# Tuning a nanobody against a Lysobacter antidote protein

An arginine on one of the target's helices meets a tyrosine, an asparagine, an aspartate and a leucine of the starting nanobody. It belongs to a putative addiction module antidote protein from Lysobacter pythonis. All structures and binding effects here are computer predictions, not measurements.

Target sequence: MAGAFETDDSGFITRAKDLTQSGQAIADFMAGVFETNDSGFITRALGVVTRAKGMTRIAHETGLSQEQLCSSFNEDGNPTLRTMRVVMKALGIELTAKTAATH

Starting nanobody: QVQLQESGGGLVQAGGSLRLSCAVSGITVNTAMMYWYRQAPGKQRELVAIIYPRGSTNYADSAKGRFTISRDNTKNTVYLQMDNLKPEDTAVYYCNALRRSRDYWGQGTQVTVSS

Folding the sequences together gives this model.
């Protein structure tokens, strides 16, 4: 089980419960994801958060279809900056910048 | 093939200390969000601590001030230092890595705190 246990949706479901409890929880999670500097992880994580907040609600608030949200926010997605901004705003989070770590 | 292997659990008296280790292969720990979770008998698995890729940390309220998550990037290992242990800390402790779209779990290590 250890090492050979690949993720299933149960791990994301556990985190989704935490994410729905506050906007700060969403911000903390996404900040950690951004620190990986992995675009596929970032787009997938936004998809996870979007589903946790409610796909129909986020689609309505952003003016995007659920199809657009799904195609943009998966491991292979390449959303525009505008798309990321409107989705992040609907999730209650903002873009920011930090200096890169030296090590 | 990512592997997480916990060690360091055992039996300890209340007030004592333990250090758990999570040896990781297949991914680099500073590219992942690394977690410790625990699950006591009959209870839901609960978050204990997080170490983020850049090294910042966060803790559950029950762990603050007593537990410290850390890592050694050269050994690709994450640690949980547990001090001032209480019987309520008795649980199986799990190491967990979230990287890309994958969750990886260790098998867990039992920690038992006697009064």

Numbering runs sequentially along each chain, without an antibody scheme. That arginine is target R15. Target residues are always marked as such, and all others belong to the nanobody. Each variant is made from, and compared with, the best design so far.

## The CDR3 and CDR2 loops

Problem: What does R99A do in CDR3?

Solution: It is expected to enhance affinity, and it is kept. The arginine only grazes target F41, whereas the alanine forms a backbone hydrogen bond with target R44. Removing a long, positive side chain may let the loop settle beside that arginine, although R54 now lies near the like-charged target K98.

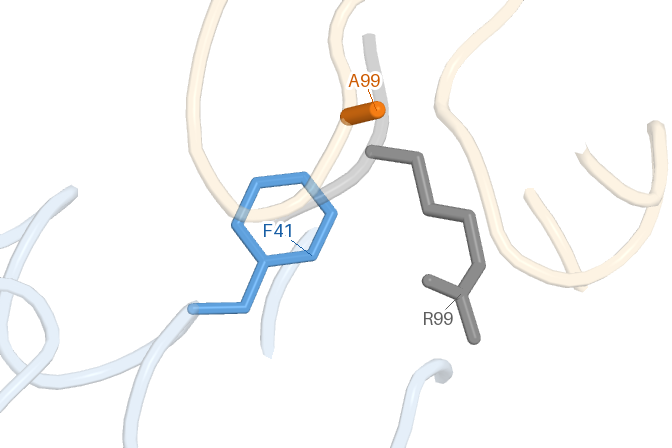
R99A beside target F41, with the old side chain gray, the new one orange and target residues blue. Throughout, dashed lines are the polar contacts of just the one model drawn; the text goes by what most predictions agree on, which may be fewer bonds.

Problem: How does Y52V fare in CDR2?

Solution: Affinity is expected to drop sharply. Y52 rests on target G32, and with valine the complex cannot be modelled reliably. Glycine leaves a helix surface exposed, which a flat ring probably covers better than a short, branched side chain.

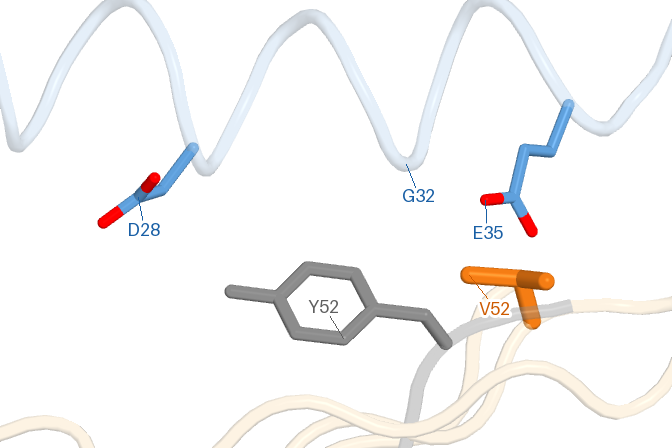
Y52V with target D28, G32 and E35.

Problem: What happens when L98I and S101A enter CDR3 together?

Solution: The pair is expected to reduce affinity greatly. L98 lies against target F12, R15, F29 and F41, while S101 hydrogen-bonds to target R44 and E75. The variant has no dependable binding position. Earlier branching at 98 or the missing hydroxyl at 101 could be responsible.

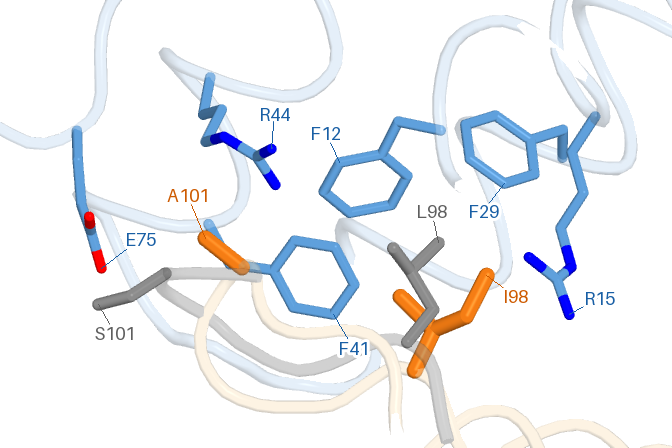
L98I and S101A with target F12, R15, F29, F41, R44 and E75.

## Around target F41 and R44

Problem: What follows from pairing T28P in CDR1 with S101T in CDR3?

Solution: Together they are expected to enhance affinity, and both are carried forward. Position 28 has no lasting target contact before or after. T101 retains the backbone hydrogen bond to target R44 but loses the bond to target E75. The contacts do not explain the gain, and this variant cannot assign it to either mutation.

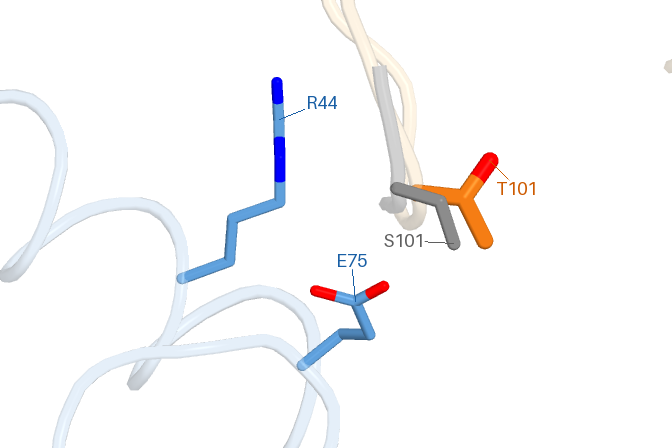
S101T with target R44 and E75.

Problem: How does CDR3 respond to R100P?

Solution: This mutation is expected to reduce affinity. Proline still touches target D38 and F41, but cannot make the arginine's salt bridge to target D38. The bridge between D103 and target R44 also disappears. Lost charge pairing is a likely cause.

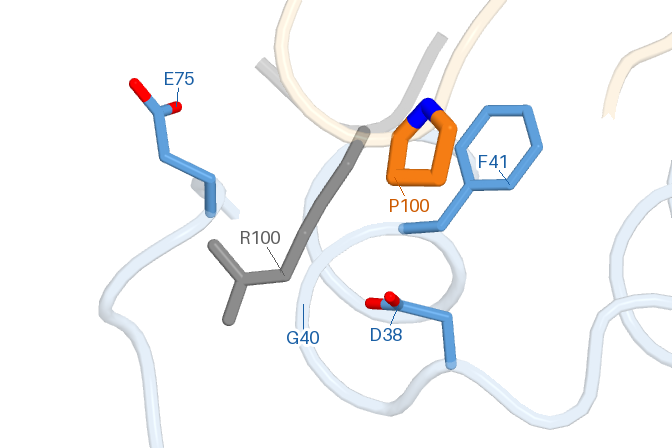
R100P with target D38, G40, F41 and E75.

Problem: What is the effect of L98F, also in CDR3?

Solution: Enhanced affinity is expected, and this becomes the best design so far. Leucine here touches target F29 and F41. Phenylalanine keeps both and also reaches target R15, V33, R44, A45 and V48. The ring seems to fill a largely hydrophobic pocket more fully, outweighing the loss of the D103 salt bridge to target R44.

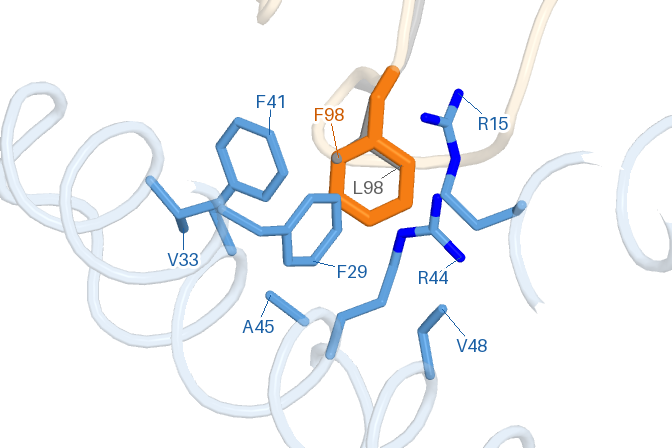
L98F with target R15, F29, V33, F41, R44, A45 and V48.

Problem: With F98 in place, what does R100P do?

Solution: Again it is expected to reduce affinity. R100 touches target D38 and F41, forms a salt bridge with the former and makes a backbone hydrogen bond to target R44. Proline retains only the contact with target F41, and framework Y37 loses its hydrogen bond to target R15.

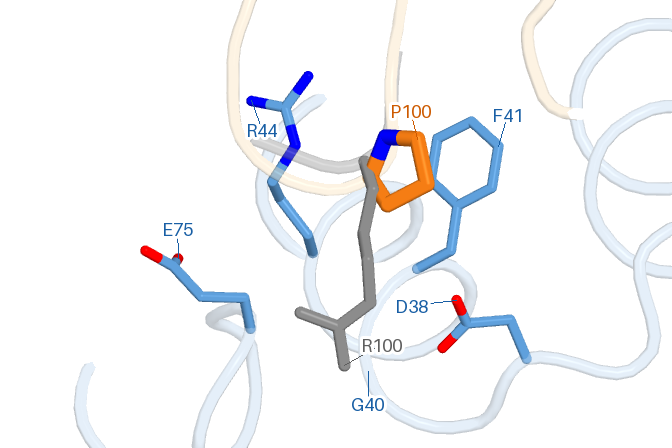
R100P with target D38, G40, F41, R44 and E75.

## CDR2 along the target helix

Problem: How does Y52M compare with the best design so far?

Solution: A large reduction in affinity is expected. Once the ring over target G32 is gone, no trustworthy arrangement of the complex emerges. Methionine is longer than valine, but its flexible chain may be a poor substitute for a flat surface.

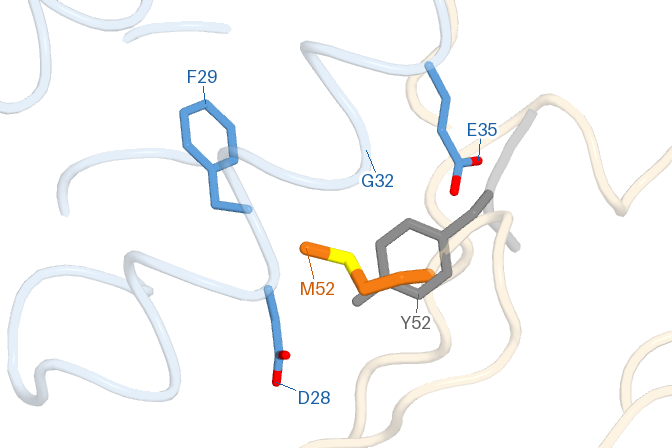
Y52M with target D28, F29, G32 and E35.

Problem: And if Y52M is combined with R100P?

Solution: The combination is expected to reduce affinity, though less severely than Y52M alone. M52 keeps the contact with target G32 and adds target D28. P100 holds on to target F41 and the backbone bond to target R44, but gives up target D38. Why the pair is milder is unclear from these contacts.

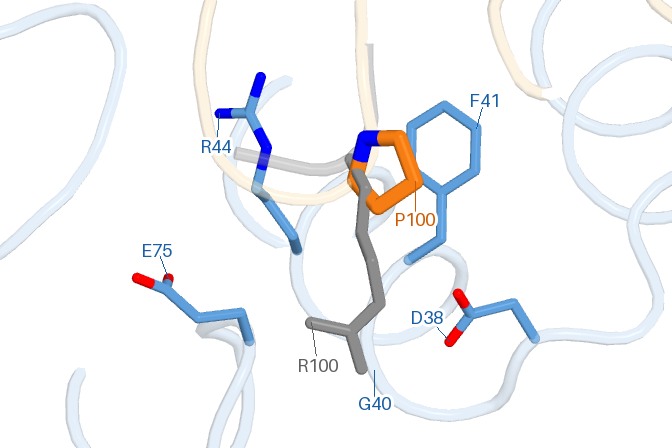
R100P, from the double mutant, with target D38, G40, F41, R44 and E75.

Problem: What does N58I bring to CDR2?

Solution: It is expected to reduce affinity substantially. N58 only brushes target D28, yet the isoleucine variant cannot be placed on the target with confidence. A hydrophobic group may sit poorly beside a carboxylate, but so light a contact hardly explains the size of the loss.

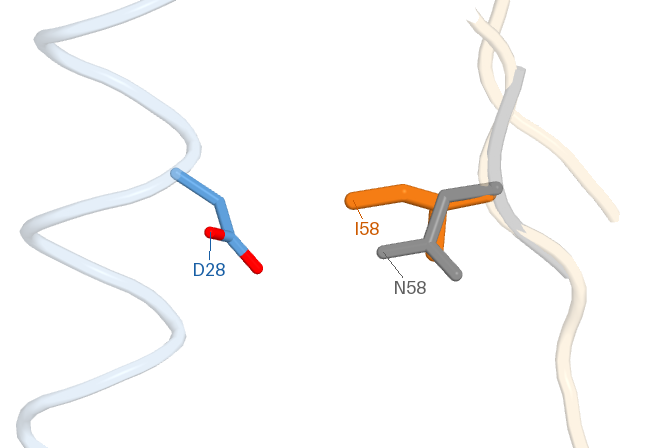
N58I near target D28, with the variant laid onto the earlier design's pose.

## Across the binding loops

Problem: What comes of V29S in CDR1?

Solution: Affinity is expected to stay about the same, and the mutation is not adopted. Neither residue makes a persistent contact with the target, which probably explains why the change in polarity matters so little.

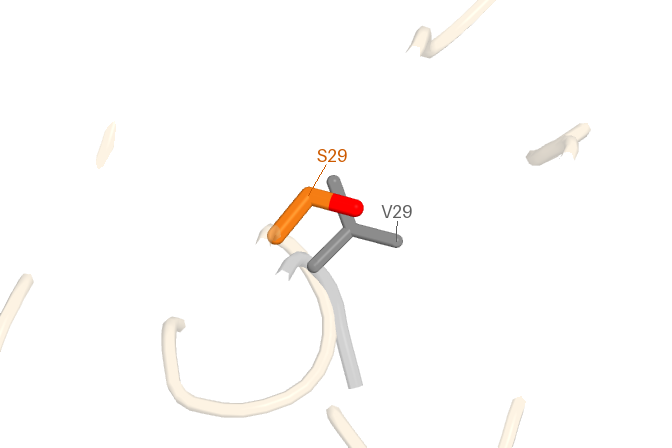
V29S, with no target residue close enough to be drawn.

Problem: What if T101S returns CDR3 position 101 to serine?

Solution: The reversal is expected to reduce affinity markedly. Threonine now only skims target R44, and serine skims target R44 and E75. Farther away, Y37 loses its hydrogen bond to target R15 and its contact with target D18, while P53 leaves target E35. Threonine's extra methyl may steady the loop and, through it, the whole interface.

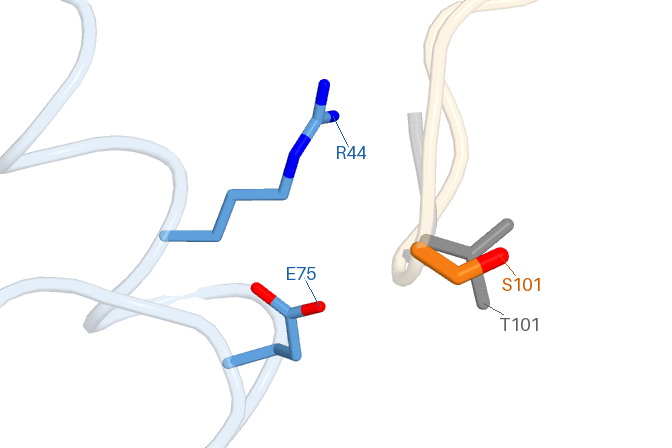
T101S with target R44 and E75.

Problem: How does P53I play out in CDR2?

Solution: Expected affinity falls steeply. P53 nestles against target G32, E35 and T36, whereas isoleucine yields no credible model of the complex. Proline's compact ring probably both fits this surface and fixes the turn of the loop.

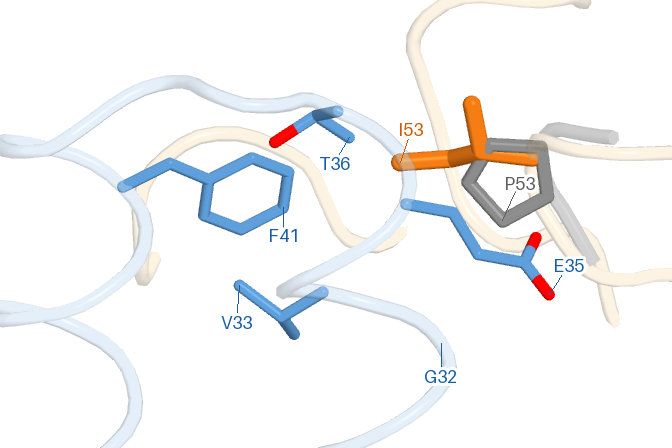
P53I with target G32, V33, E35, T36 and F41, the variant laid onto the earlier design's pose.

Problem: What do Y52M and T101S do together?

Solution: They are expected to reduce affinity greatly. The variant replaces both the ring on target G32 and the threonine beside target R44, and its placement is uncertain. This agrees with the large predicted loss from each mutation alone.

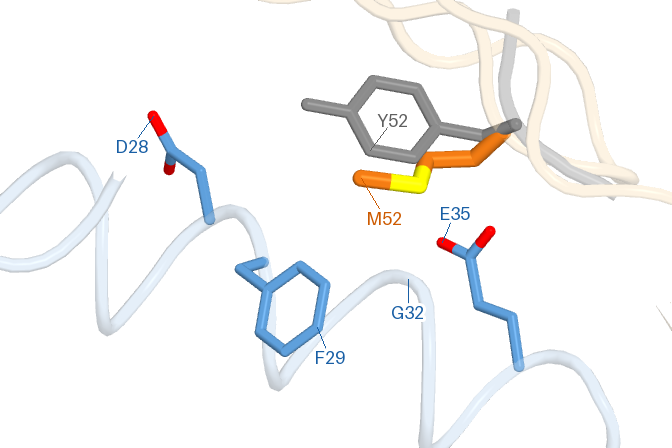
Y52M, from the double mutant, with target D28, F29, G32 and E35.

Problem: What is the outcome of R54Y in CDR2?

Solution: Reduced affinity is expected. R54 touches target E35 and A101 and makes a backbone hydrogen bond to target E35, but sits near the positive target K98. Tyrosine removes that repulsion, still touches target E35 and bonds to its backbone, yet loses target A101. Arginine's reach and its charge near the glutamate may be worth more than the relief.

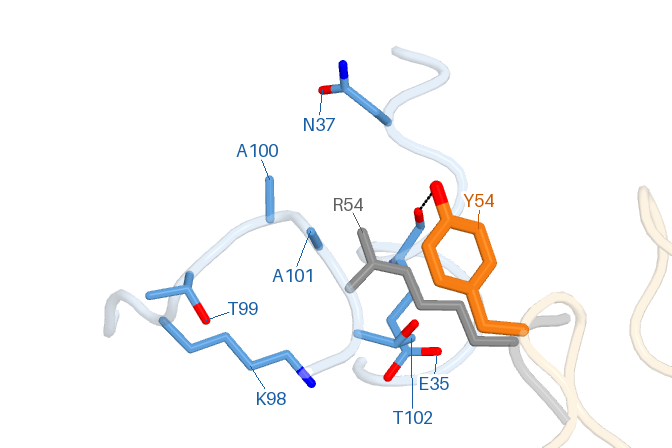
R54Y with target E35, N37, K98, T99, A100, A101 and T102.

Problem: How does N58I fare alongside R100P?

Solution: This pairing is expected to reduce affinity by a wide margin. I58 presses more closely on target D28, and Y52 gains a hydrogen bond to that residue's backbone. However, P53 loses its contact with target E35, R54 loses its backbone bond to it, and P100 keeps only target F41. CDR2 appears to shift, though neither mutation can take the blame alone.

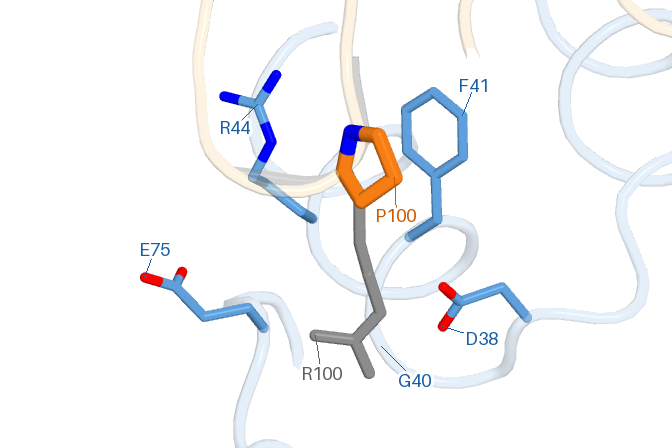
R100P, from the double mutant, with target D38, G40, F41, R44 and E75.

Problem: What does M33N do in CDR1?

Solution: It is expected to reduce affinity severely. M33 lies across target F29, G32 and V33, and with asparagine no reliable complex is found. A shorter, polar side chain is probably ill suited to this nonpolar patch.

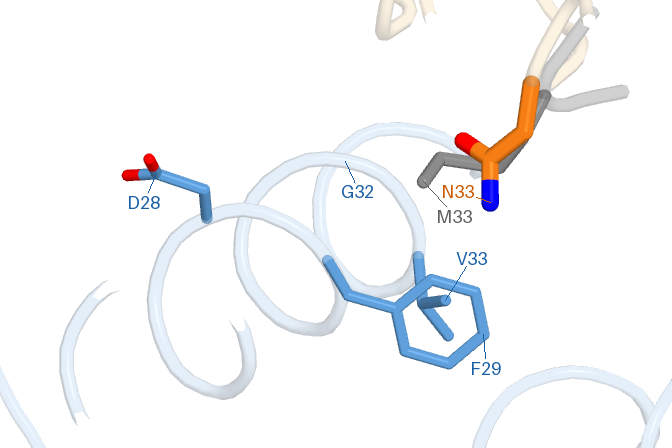
M33N with target D28, F29, G32 and V33.

## What this target wants from a binder

The best design overall carries T28P, L98F, R99A and S101T. Its interface is modelled with confidence, and its predicted affinity is far above that of the starting nanobody.

Final nanobody: QVQLQESGGGLVQAGGSLRLSCAVSGIPVNTAMMYWYRQAPGKQRELVAIIYPRGSTNYADSAKGRFTISRDNTKNTVYLQMDNLKPEDTAVYYCNAFARTRDYWGQGTQVTVSS

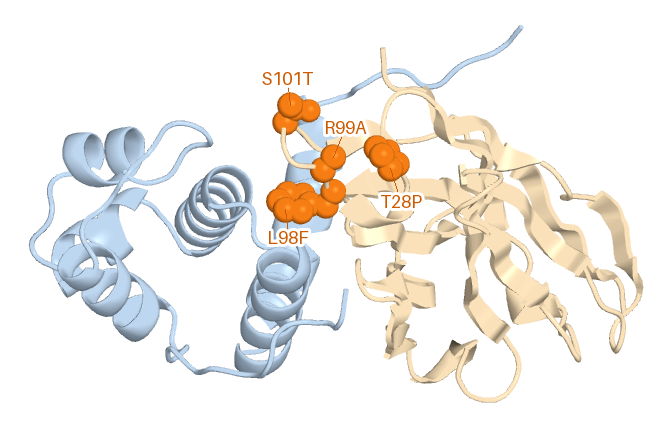
The final complex, with the target pale blue, the binder pale orange and the side chains that differ from the start as orange spheres.

The predictions favor a hydrophobic center, with an aromatic F98 in the pocket lined by target F29, V33, F41, A45 and V48, and a nonpolar M33 nearby. Over target G32, they favor the flat ring of Y52 and the compact P53.

Polar contacts surround this center. Target R15 pairs with Y35, Y37, N96 and D103, and R102 forms a salt bridge with target E6, although none of these nanobody positions is varied here. The predictions favor arginine at 100 for target D38 and at 54 beside target E35. Near target R44, they prefer a small alanine at 99 and threonine over serine at 101.

They argue against removing the ring at 52, placing a short polar residue at 33, or introducing isoleucine at 53 or 58, proline at 100 or tyrosine at 54. Position 29 appears tolerant, but 58 and 101 show that a residue with little target contact can still matter greatly to predicted affinity.